A tryptophan, flanked by isoleucines and a methionine and bordered by lysines, distinguishes this site on an RPW8 domain-containing protein from Trapa. The binder is a 92-residue minibinder that presents two helices to it. Structures and effects on binding alike come from computation, and none has been measured.

Target sequence: MVGDGSILVLVKKSASCSTANFNSFDGDLVGFEDQFLVMAELVTGSVLGTLTSQLLLEVRNGVKTCIMFGSHLKCLESTLEYINPIVENMDASNYKEEILPLHKLMEDGTALVTKARGISIINIFQWKNYSAKMKKLESDILKFLNLYVIAVARDIRNLQDRVKDMQSQITNMYSAIEDMKLKIDDMHLAIIKLPI

Starting binder sequence: SDDDDLDDELDALTDILADLFEMMDIISDIIDLLKKARAKAKKSGDEDSKKLAKILEKAIKANESALAKLMKYAKYYAKKYEDVEKKKKKSS

The two are predicted to dock like this:
């Protein structure tokens, strides 16, 4: 994904005017400001990178200390290490809806792993519930990552189609200019042939 | 020394418990895969698929029984682990 940063910069050019109505409400602007702040945080990819690193740290500590969920934590560790470069390069400003679920998953995942690590080994009955939750966390992380990748791939195809259309328009412009040059040359030749 | 014996026992119990939880995880995954295969066989409805579903049901029940036994062993060794850990804290 080395070239994705340049393509994502090109895709960022479309601006949204969805903030136009913030000043029209009396008394309830706190709710809109909170949603705006959440959306503004989702614009920065570094927030998701930080949340992912926090979850990875909790998982790594659990791999060393947690007897009950060692296999689950090793799998989650491997998955988080694999996706880390992808998460670091995500375009939060253009893919807010695709990235929001990943923010929540990383936060909820950190809480889940912390709780799982705190379970006393004598409480075997909790194993099946937390085993299922950790497997679902891993599956959901991969699911929403794939949704992000699909959205980016579709936007790249649309950009390629737009470039092809621009190339066609440029070709048509050059043809029209060449036709005008031929007409000007014909007029000039006719003028030169005039007596006097 | 007596502290070294308790440490050796905790290490052995840790290995046993880690192996038990790993086997429980593997068998739980096998049960989930068998249940998915049984559901597909039941949807197909042909005679070979019905025979396959019966075989899968037996395999599910056997693996559920094995998981239950592993959980009983895990409870037993988890209790031993806690008892040895308490002894070690009292001696230090």
């Amino acid at each position: 994904m080395v070239g994705d940063g340049s393509i994502l910069v090109l895709v960022k050019k479309s601006a949204s005017c969805s903030t136009a109505n913030f000043n029209s409400f009396d008394g309830d602007l706190v709710g809109f400001e909170d949603q705006f702040l959440v959306m503004a945080e989702l614009v920065t990819g570094s927030v998701l990178g930080t949340l992912t690193s926090q979850l990875l740290l909790e998982v790594r500590n659990g791999v060393k200390t947690c007897i009950m969920f060692g296999s689950h934590l090793k799998c989650l560790e491997s998955t988080l290490e694999y996706i880390n470069p992808i998460v670091e390069n995500m375009d939060a400003s253009n893919y807010k809806e695709e990235i929001l679920p990943l923010h929540k998953l990383m936060e909820d995942g950190t809480a889940l792993v912390t709780k799982a690590r705190g379970i006393s080994i004598i409480n075997i009955f909790q194993w099946k519930n937390y085993s299922a939750k950790m497997k679902k966390l891993e599956s959901d992380i991969l699911k929403f990552l794939n949704l992000y990748v699909i959205a980016v791939a579709r936007d790249i195809r649309n950009l390629q189609d737009r470039v092809k259309d621009m190339q066609s328009q440029i070709t048509n412009m050059y043809s029209a200019i060449e036709d005008m040059k031929l007409k000007i040359d014909d007029m000039h030749l006719a003028i030169i042939k005039l007596p006097i | 020394s007596d502290d070294d014996d308790l440490d050796d026992e905790l290490d052995a119990l840790t290995d046993i418990l880690a192996d038990l939880f790993e086997m429980m995880d593997i068998i739980s995954d096998i049960i989930d895969l068998l249940k998915k295969a049984r559901a597909k066989a039941k949807k197909s409805g042909d005679e070979d698929s019905k025979k396959l579903a019966k075989i899968l049901e037996k395999a599910i029940k056997a693996n559920e029984s094995a998981l239950a036994k592993l959980m009983k062993y895990a409870k037993y060794y988890a209790k031993k682990y806690e008892d040895v850990e308490k002894k070690k804290k009292k001696s230090s």

On the binder's first helix, F21 lies among target I67, M68, I121, I124 and W127. M24 and S28 also rest on the tryptophan, while D25 and D29 form salt bridges with target K135. The second helix covers target I67, I121, I122 and I124. Edits always refer to the binder, and each trial is compared with the current lead, initially the starting design.

## Trial 1: positions 14, 18 and 75

The combination T14→N, A18→E and K75→I is computed to be unfavorable. Originally, T14 packs on target I67, A18 grazes it, and K75 lies against target I124. Placing more polar groups beside I67 may be costly, but the variant has no reliable pose with which to check this.

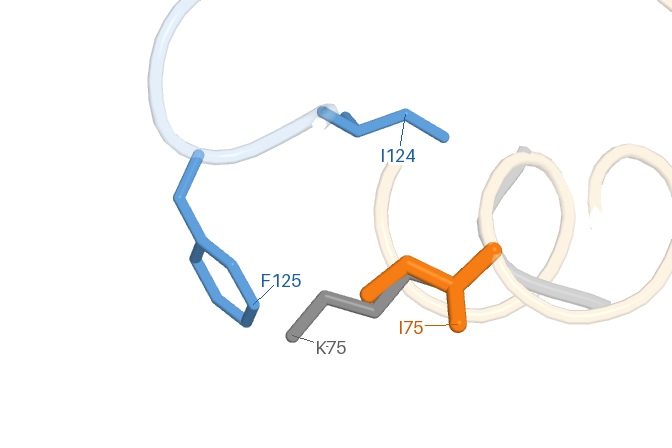
K75→I beside target I124 and F125, with the old side chain gray, the new one orange and target residues blue. The close-ups each come from a single predicted structure, whose polar contacts are dashed; a bond that most other predictions lack is treated as absent in the text.

## Trial 2: positions 21, 75 and 79

With F21→L, K75→T and K79→R, the modelled interface deteriorates sharply. Leucine replaces the broad ring at the center of the hydrophobic patch, and the two lysines that lie on target I124 and I122 change too. No convincing complex emerges, so the loss cannot be assigned to one edit.

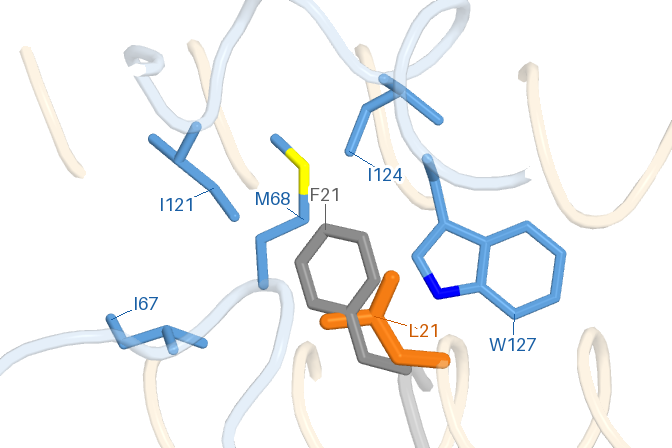
F21→L among target I67, M68, I121, I124 and W127.

## Trial 3: positions 6, 71 and 75

A design carrying L6→D, M71→Q and K75→I is expected to be a weaker binder. Position 6 stays clear of the target, position 71 still brushes target I124, and isoleucine 75 packs there as the lysine does. These nearly unchanged contacts do not explain the result.

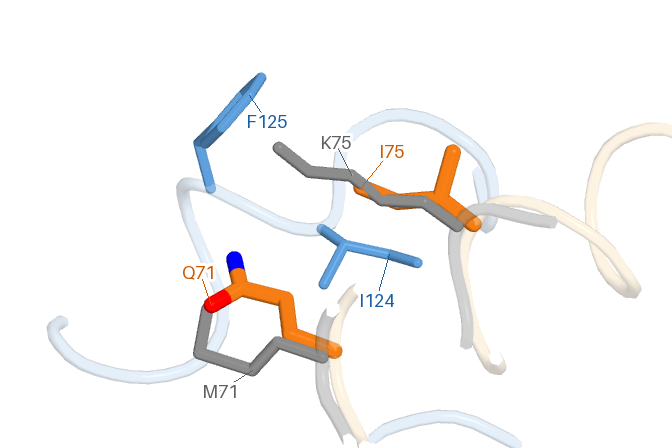
K75→I and M71→Q near target I124 and F125.

## Trial 4: positions 18 and 29

Together, A18→R and D29→N are predicted to be beneficial, and both enter the current lead. Where alanine only grazes target I67, arginine packs against it and hydrogen-bonds to the backbone of target K64. Its long stem and polar tip suit a hydrophobic residue with exposed backbone nearby.

N29 trades the salt bridge to target K135 for a hydrogen bond. Target I121 gains contact with binder Y81 and loses packing from L17 and F21. The arginine is a plausible source of the gain, though it is not tested alone.

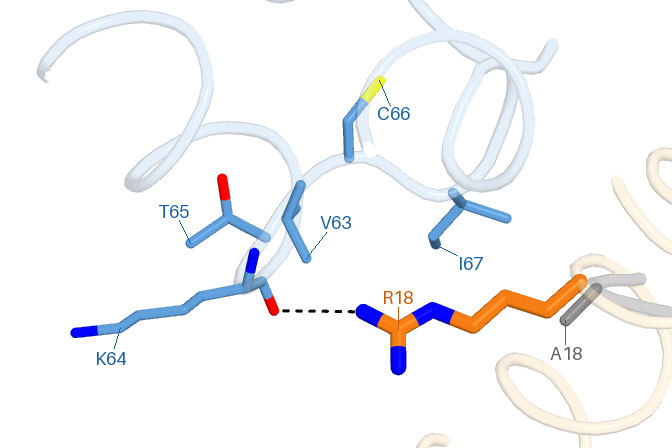
A18→R beside target K64, T65, C66 and I67.

## Trial 5: positions 17, 25 and 82

L17→N, D25→T and E82→D are computed to be strongly unfavorable. In the current lead, D25 hydrogen-bonds to target S71 and H72 and pairs with K135, while L17 and E82 only skim the target's isoleucines. The variant cannot be placed with confidence. Threonine removes a charge, and both it and asparagine favor helices only weakly, which may contribute.

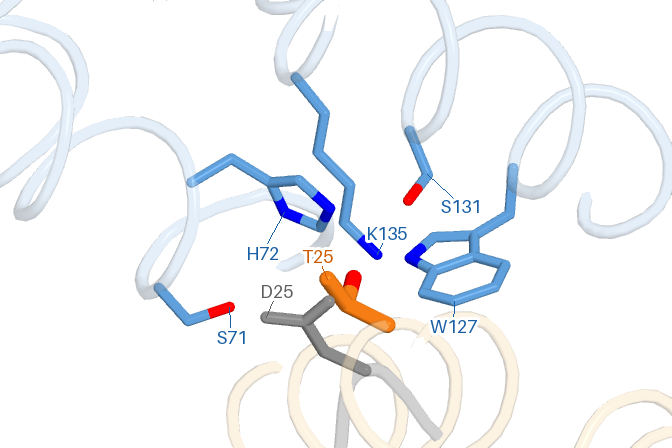
D25→T, laid onto the earlier design's pose, near target S71, H72 and K135.

## Trial 6: positions 17, 21 and 78

The modelled interface deteriorates greatly under L17→V, F21→L and A78→M, leaving no dependable pose. Leucine at 21 again accompanies a large loss. However, A78 already sits against target I121 and I122, so methionine may crowd that spot, and valine shortens the side chain facing target I67 and I121.

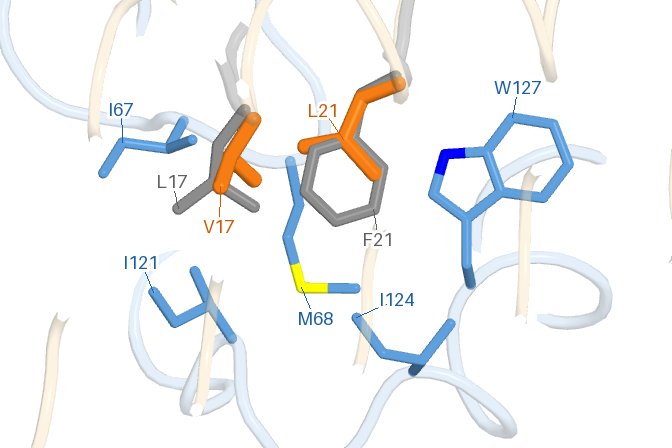
F21→L and L17→V, laid onto the earlier design's pose, near target I67, M68, I121 and W127.

## Trial 7: positions 25 and 75

The pair D25→Q and K75→G is predicted to be neutral and is not retained. Glutamine packs on target S71 and H72 without the aspartate's hydrogen bonds or salt bridge, and binder D32 now pairs with target K135. Glycine gives up most contact with target I124. Neither original side chain appears essential, perhaps partly because another acid can serve K135.

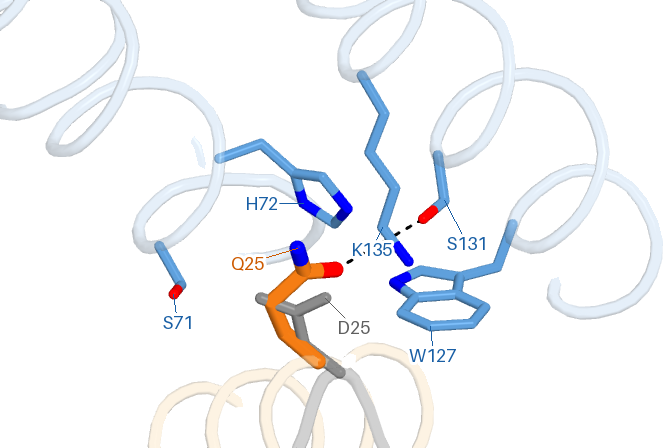
D25→Q near target S71, H72 and K135.

## Trial 8: positions 25, 71 and 78

Combining D25→Q with M71→K and A78→K yields what is expected to be a much weaker binder, with no trustworthy pose. Since Q25 is tolerated in trial 7, suspicion falls on the lysines. They put positive charge where M71 meets target I124 and A78 meets target I121 and I122, surfaces that cannot compensate a buried charge.

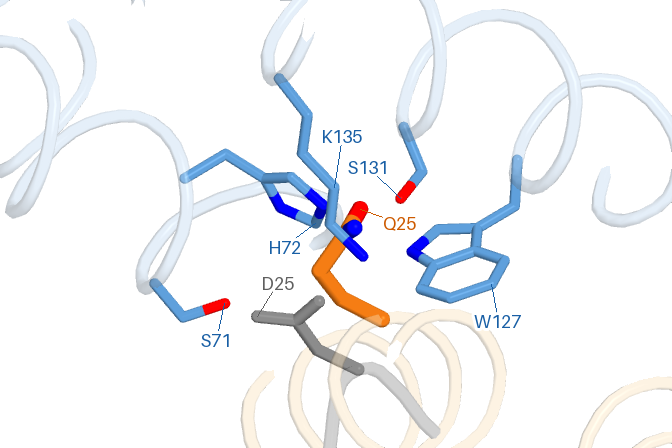
D25→Q, laid onto the earlier design's pose, near target S71, H72 and K135.

## Trial 9: positions 21 and 82

F21→M and E82→Y leave the modelled interface about as good as before, and the current lead stands. Methionine keeps target M68, I124 and W127 but loses I67, while tyrosine packs on target I122, which glutamate only brushes. Nearby contacts shift, with binder M71 reaching W127 as S28 leaves it. A flexible hydrophobic chain can apparently replace the ring, although the tyrosine may offset a cost.

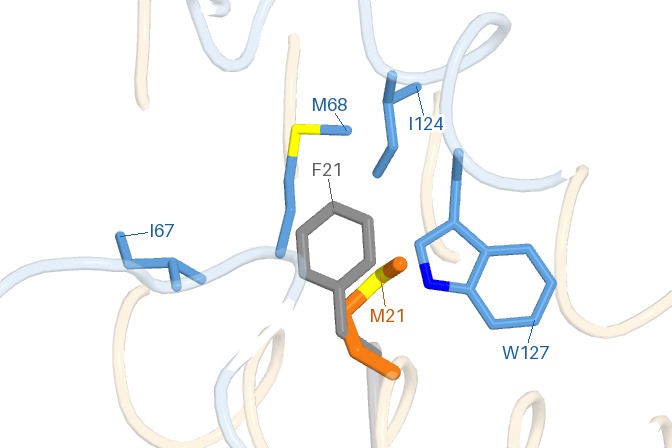
F21→M among target I67, M68, I124 and W127.

## Trial 10: positions 25, 28 and 91

The set D25→A, S28→D and S91→A is computed to be favorable and is carried forward. Alanine surrenders the polar bonds at 25, but D28 forms a salt bridge with target K135 while preserving the serine's packing on W127. Binder D32 also engages K135, and position 91 makes no lasting contact. Acidic groups may be better placed farther along the helix, though no edit is isolated.

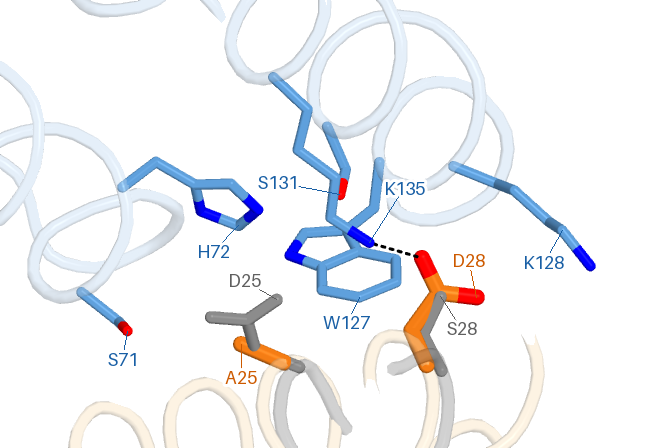
D25→A and S28→D near target S71, H72, W127 and K135.

## Trial 11: positions 22 and 92

No appreciable change in binding is predicted for E22→D with S92→Q, and neither is adopted here. The aspartate makes a glancing contact with target S71 that glutamate lacks, apparently too slight to matter. The terminal residue remains off the interface.

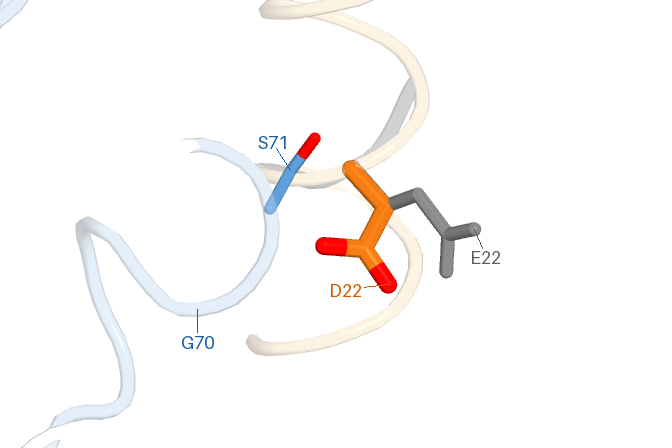
E22→D near target G70 and S71.

## Trial 12: positions 18, 24 and 25

R18→Q, M24→Q and A25→V are predicted to be severely deleterious. Q18 loses the bond to the target's K64 backbone and most packing on I67. Q24 still meets target W127, but offers a polar amide in place of methionine's nonpolar chain. Although V25 packs on W127 and F21 regains target I121, D28 and K75 lose their packing. Losses on several fronts probably add up.

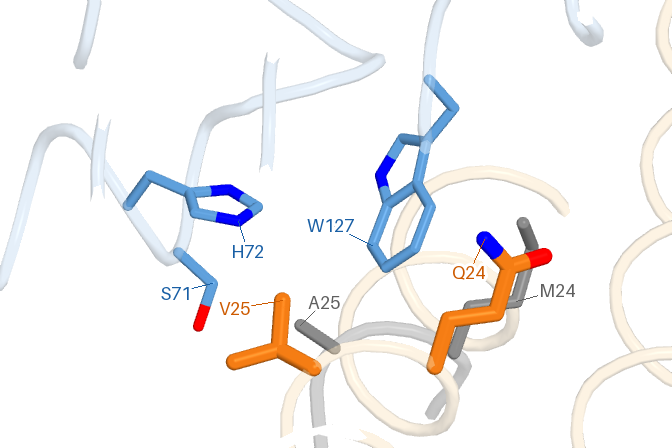
A25→V and M24→Q near target S71, H72 and W127.

## Trial 13: positions 4 and 92

D4→A with S92→Q is computed to be neutral, so the current lead is unchanged. Both positions lie at the ends of the binder and have no steady target contact before or after.

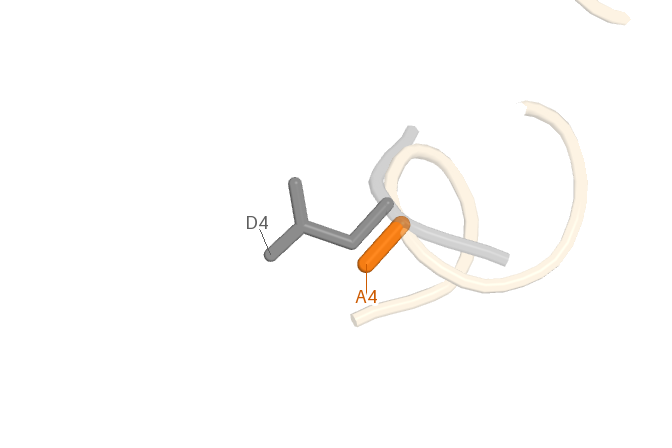
D4→A, with no target residue close enough to be drawn.

## Trial 14: positions 22, 25 and 83

With E22→D, A25→Y and D83→K, the design is expected to be a stronger binder and becomes the current lead. Tyrosine spreads across target S71, H72, C75 and K135, a surface alanine scarcely reaches. D22 hydrogen-bonds to S71, D28 adds a salt bridge to target K128, and binder M71 takes over from K75 on target I124.

Because E22→D has little effect in trial 11 and K83 makes no steady contact, the tyrosine is the likeliest contributor, possibly in cooperation with D22.

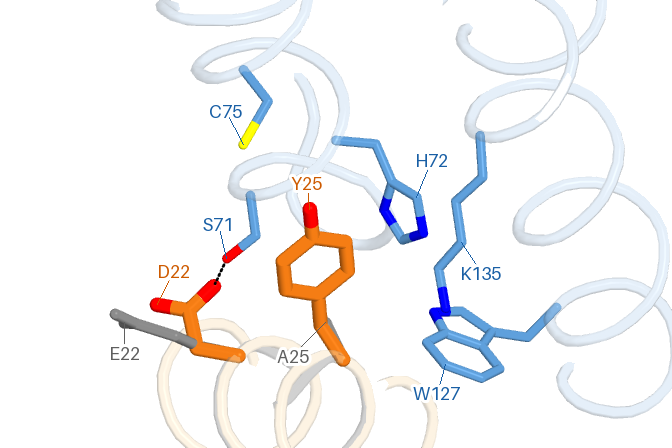
A25→Y and E22→D near target S71, H72, C75 and K135.

## Trial 15: positions 4 and 79

The edits D4→A and K79→I are predicted to be neutral and are set aside. Position 4 remains remote. Isoleucine packs on target I122, which K79 does not steadily touch in the current lead, and binder K75 returns to target I124. As with Y82, added packing on I122 brings no evident net gain.

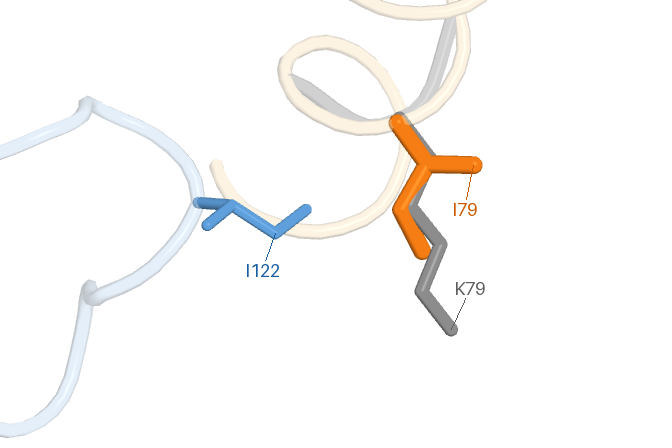
K79→I beside target I122.

## Trial 16: positions 18, 21 and 74

When R18→E, F21→D and A74→M are combined, the modelled interface deteriorates. Glutamate keeps target I67 but cannot donate arginine's hydrogen bond to the K64 backbone. D21 retains target M68 and hydrogen-bonds to W127 and the backbone of F69 and G70, yet abandons I67 and I124. M74 reaches target M68 and I124, which alanine largely leaves uncovered. These new contacts seem insufficient to repay the lost ring and arginine.

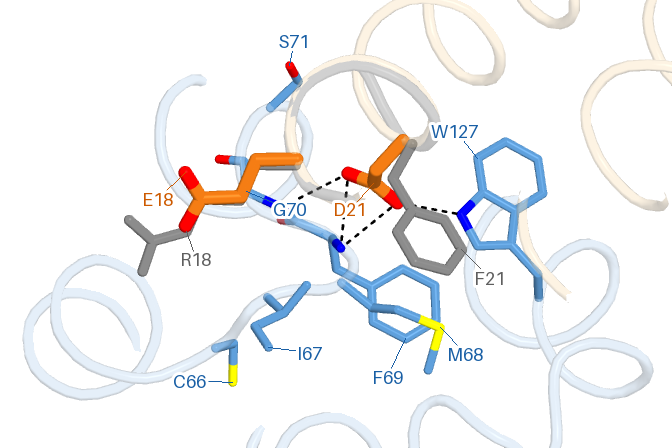
F21→D and R18→E near target I67, M68, F69, G70 and W127.

## Trial 17: positions 21, 25 and 78

Finally, F21→Y, Y25→R and A78→G are computed to be unfavorable. Y21 hydrogen-bonds to the backbone of target I121 but loses I67. R25 keeps target S71 and H72 while losing C75 and K135, whose charge may repel it. Glycine loosens the contact with target I121 and I122, and D28 slips off W127. A new bond from binder E82 to target S120 does not appear to compensate.

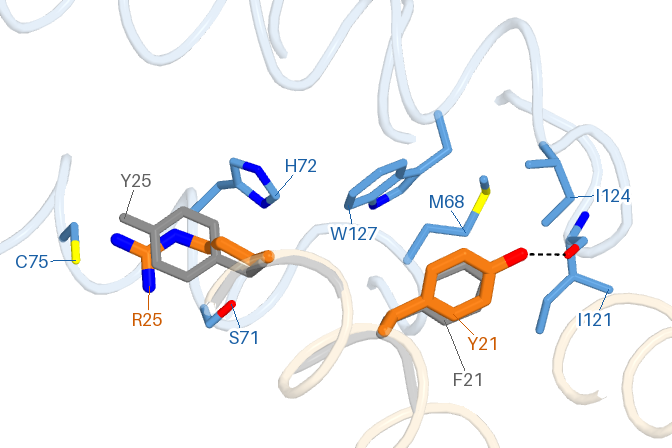
F21→Y and Y25→R near target M68, S71, H72, C75, I121 and W127.

## The resulting design

The best design is that of trial 14. It carries A18→R, E22→D, D25→Y, S28→D, D29→N, D83→K and S91→A, has a confidently modelled interface, and is expected to be a much stronger binder than the start.

Final binder sequence: SDDDDLDDELDALTDILRDLFDMMYIIDNIIDLLKKARAKAKKSGDEDSKKLAKILEKAIKANESALAKLMKYAKYYAKKYEKVEKKKKKAS

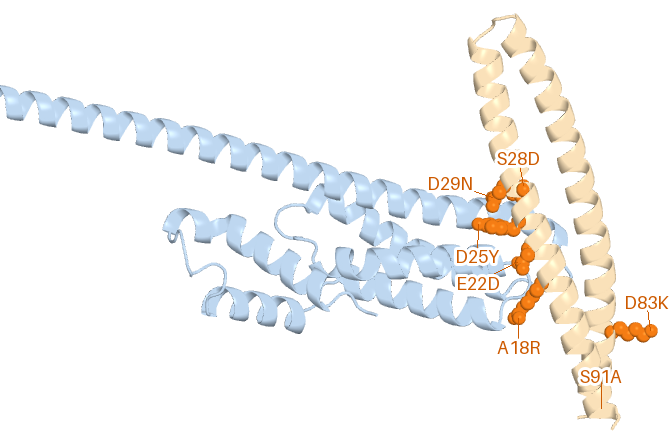
The final complex, with the target pale blue, the binder pale orange and side chains that differ from the start as orange spheres.

The predictions favor nonpolar coverage of the target's I67, M68, I121, I122, I124 and W127. Binder F21 is central, supported by T14, M24, M71, A78 and Y81. Methionine is tolerated at 21 alongside Y82, and alanine appears to be the right size at 78.

Around this core, the predictions favor arginine at 18 to reach the target's K64 backbone, and tyrosine at 25 to cover target S71, H72 and C75, with D22 bonding to S71. Acids at 28 and 32, assisted by N29, complement the target's K128 and K135.

Choices that accompany predicted losses include leucine, aspartate or tyrosine at 21, glutamate or glutamine at 18, polar replacements at 24 or 71, threonine, valine or arginine at 25, and bulky residues or glycine at 78. Each occurs with other edits, so these cautions remain inferences. Changes at the chain ends and extra packing on target I122 offer little predicted benefit.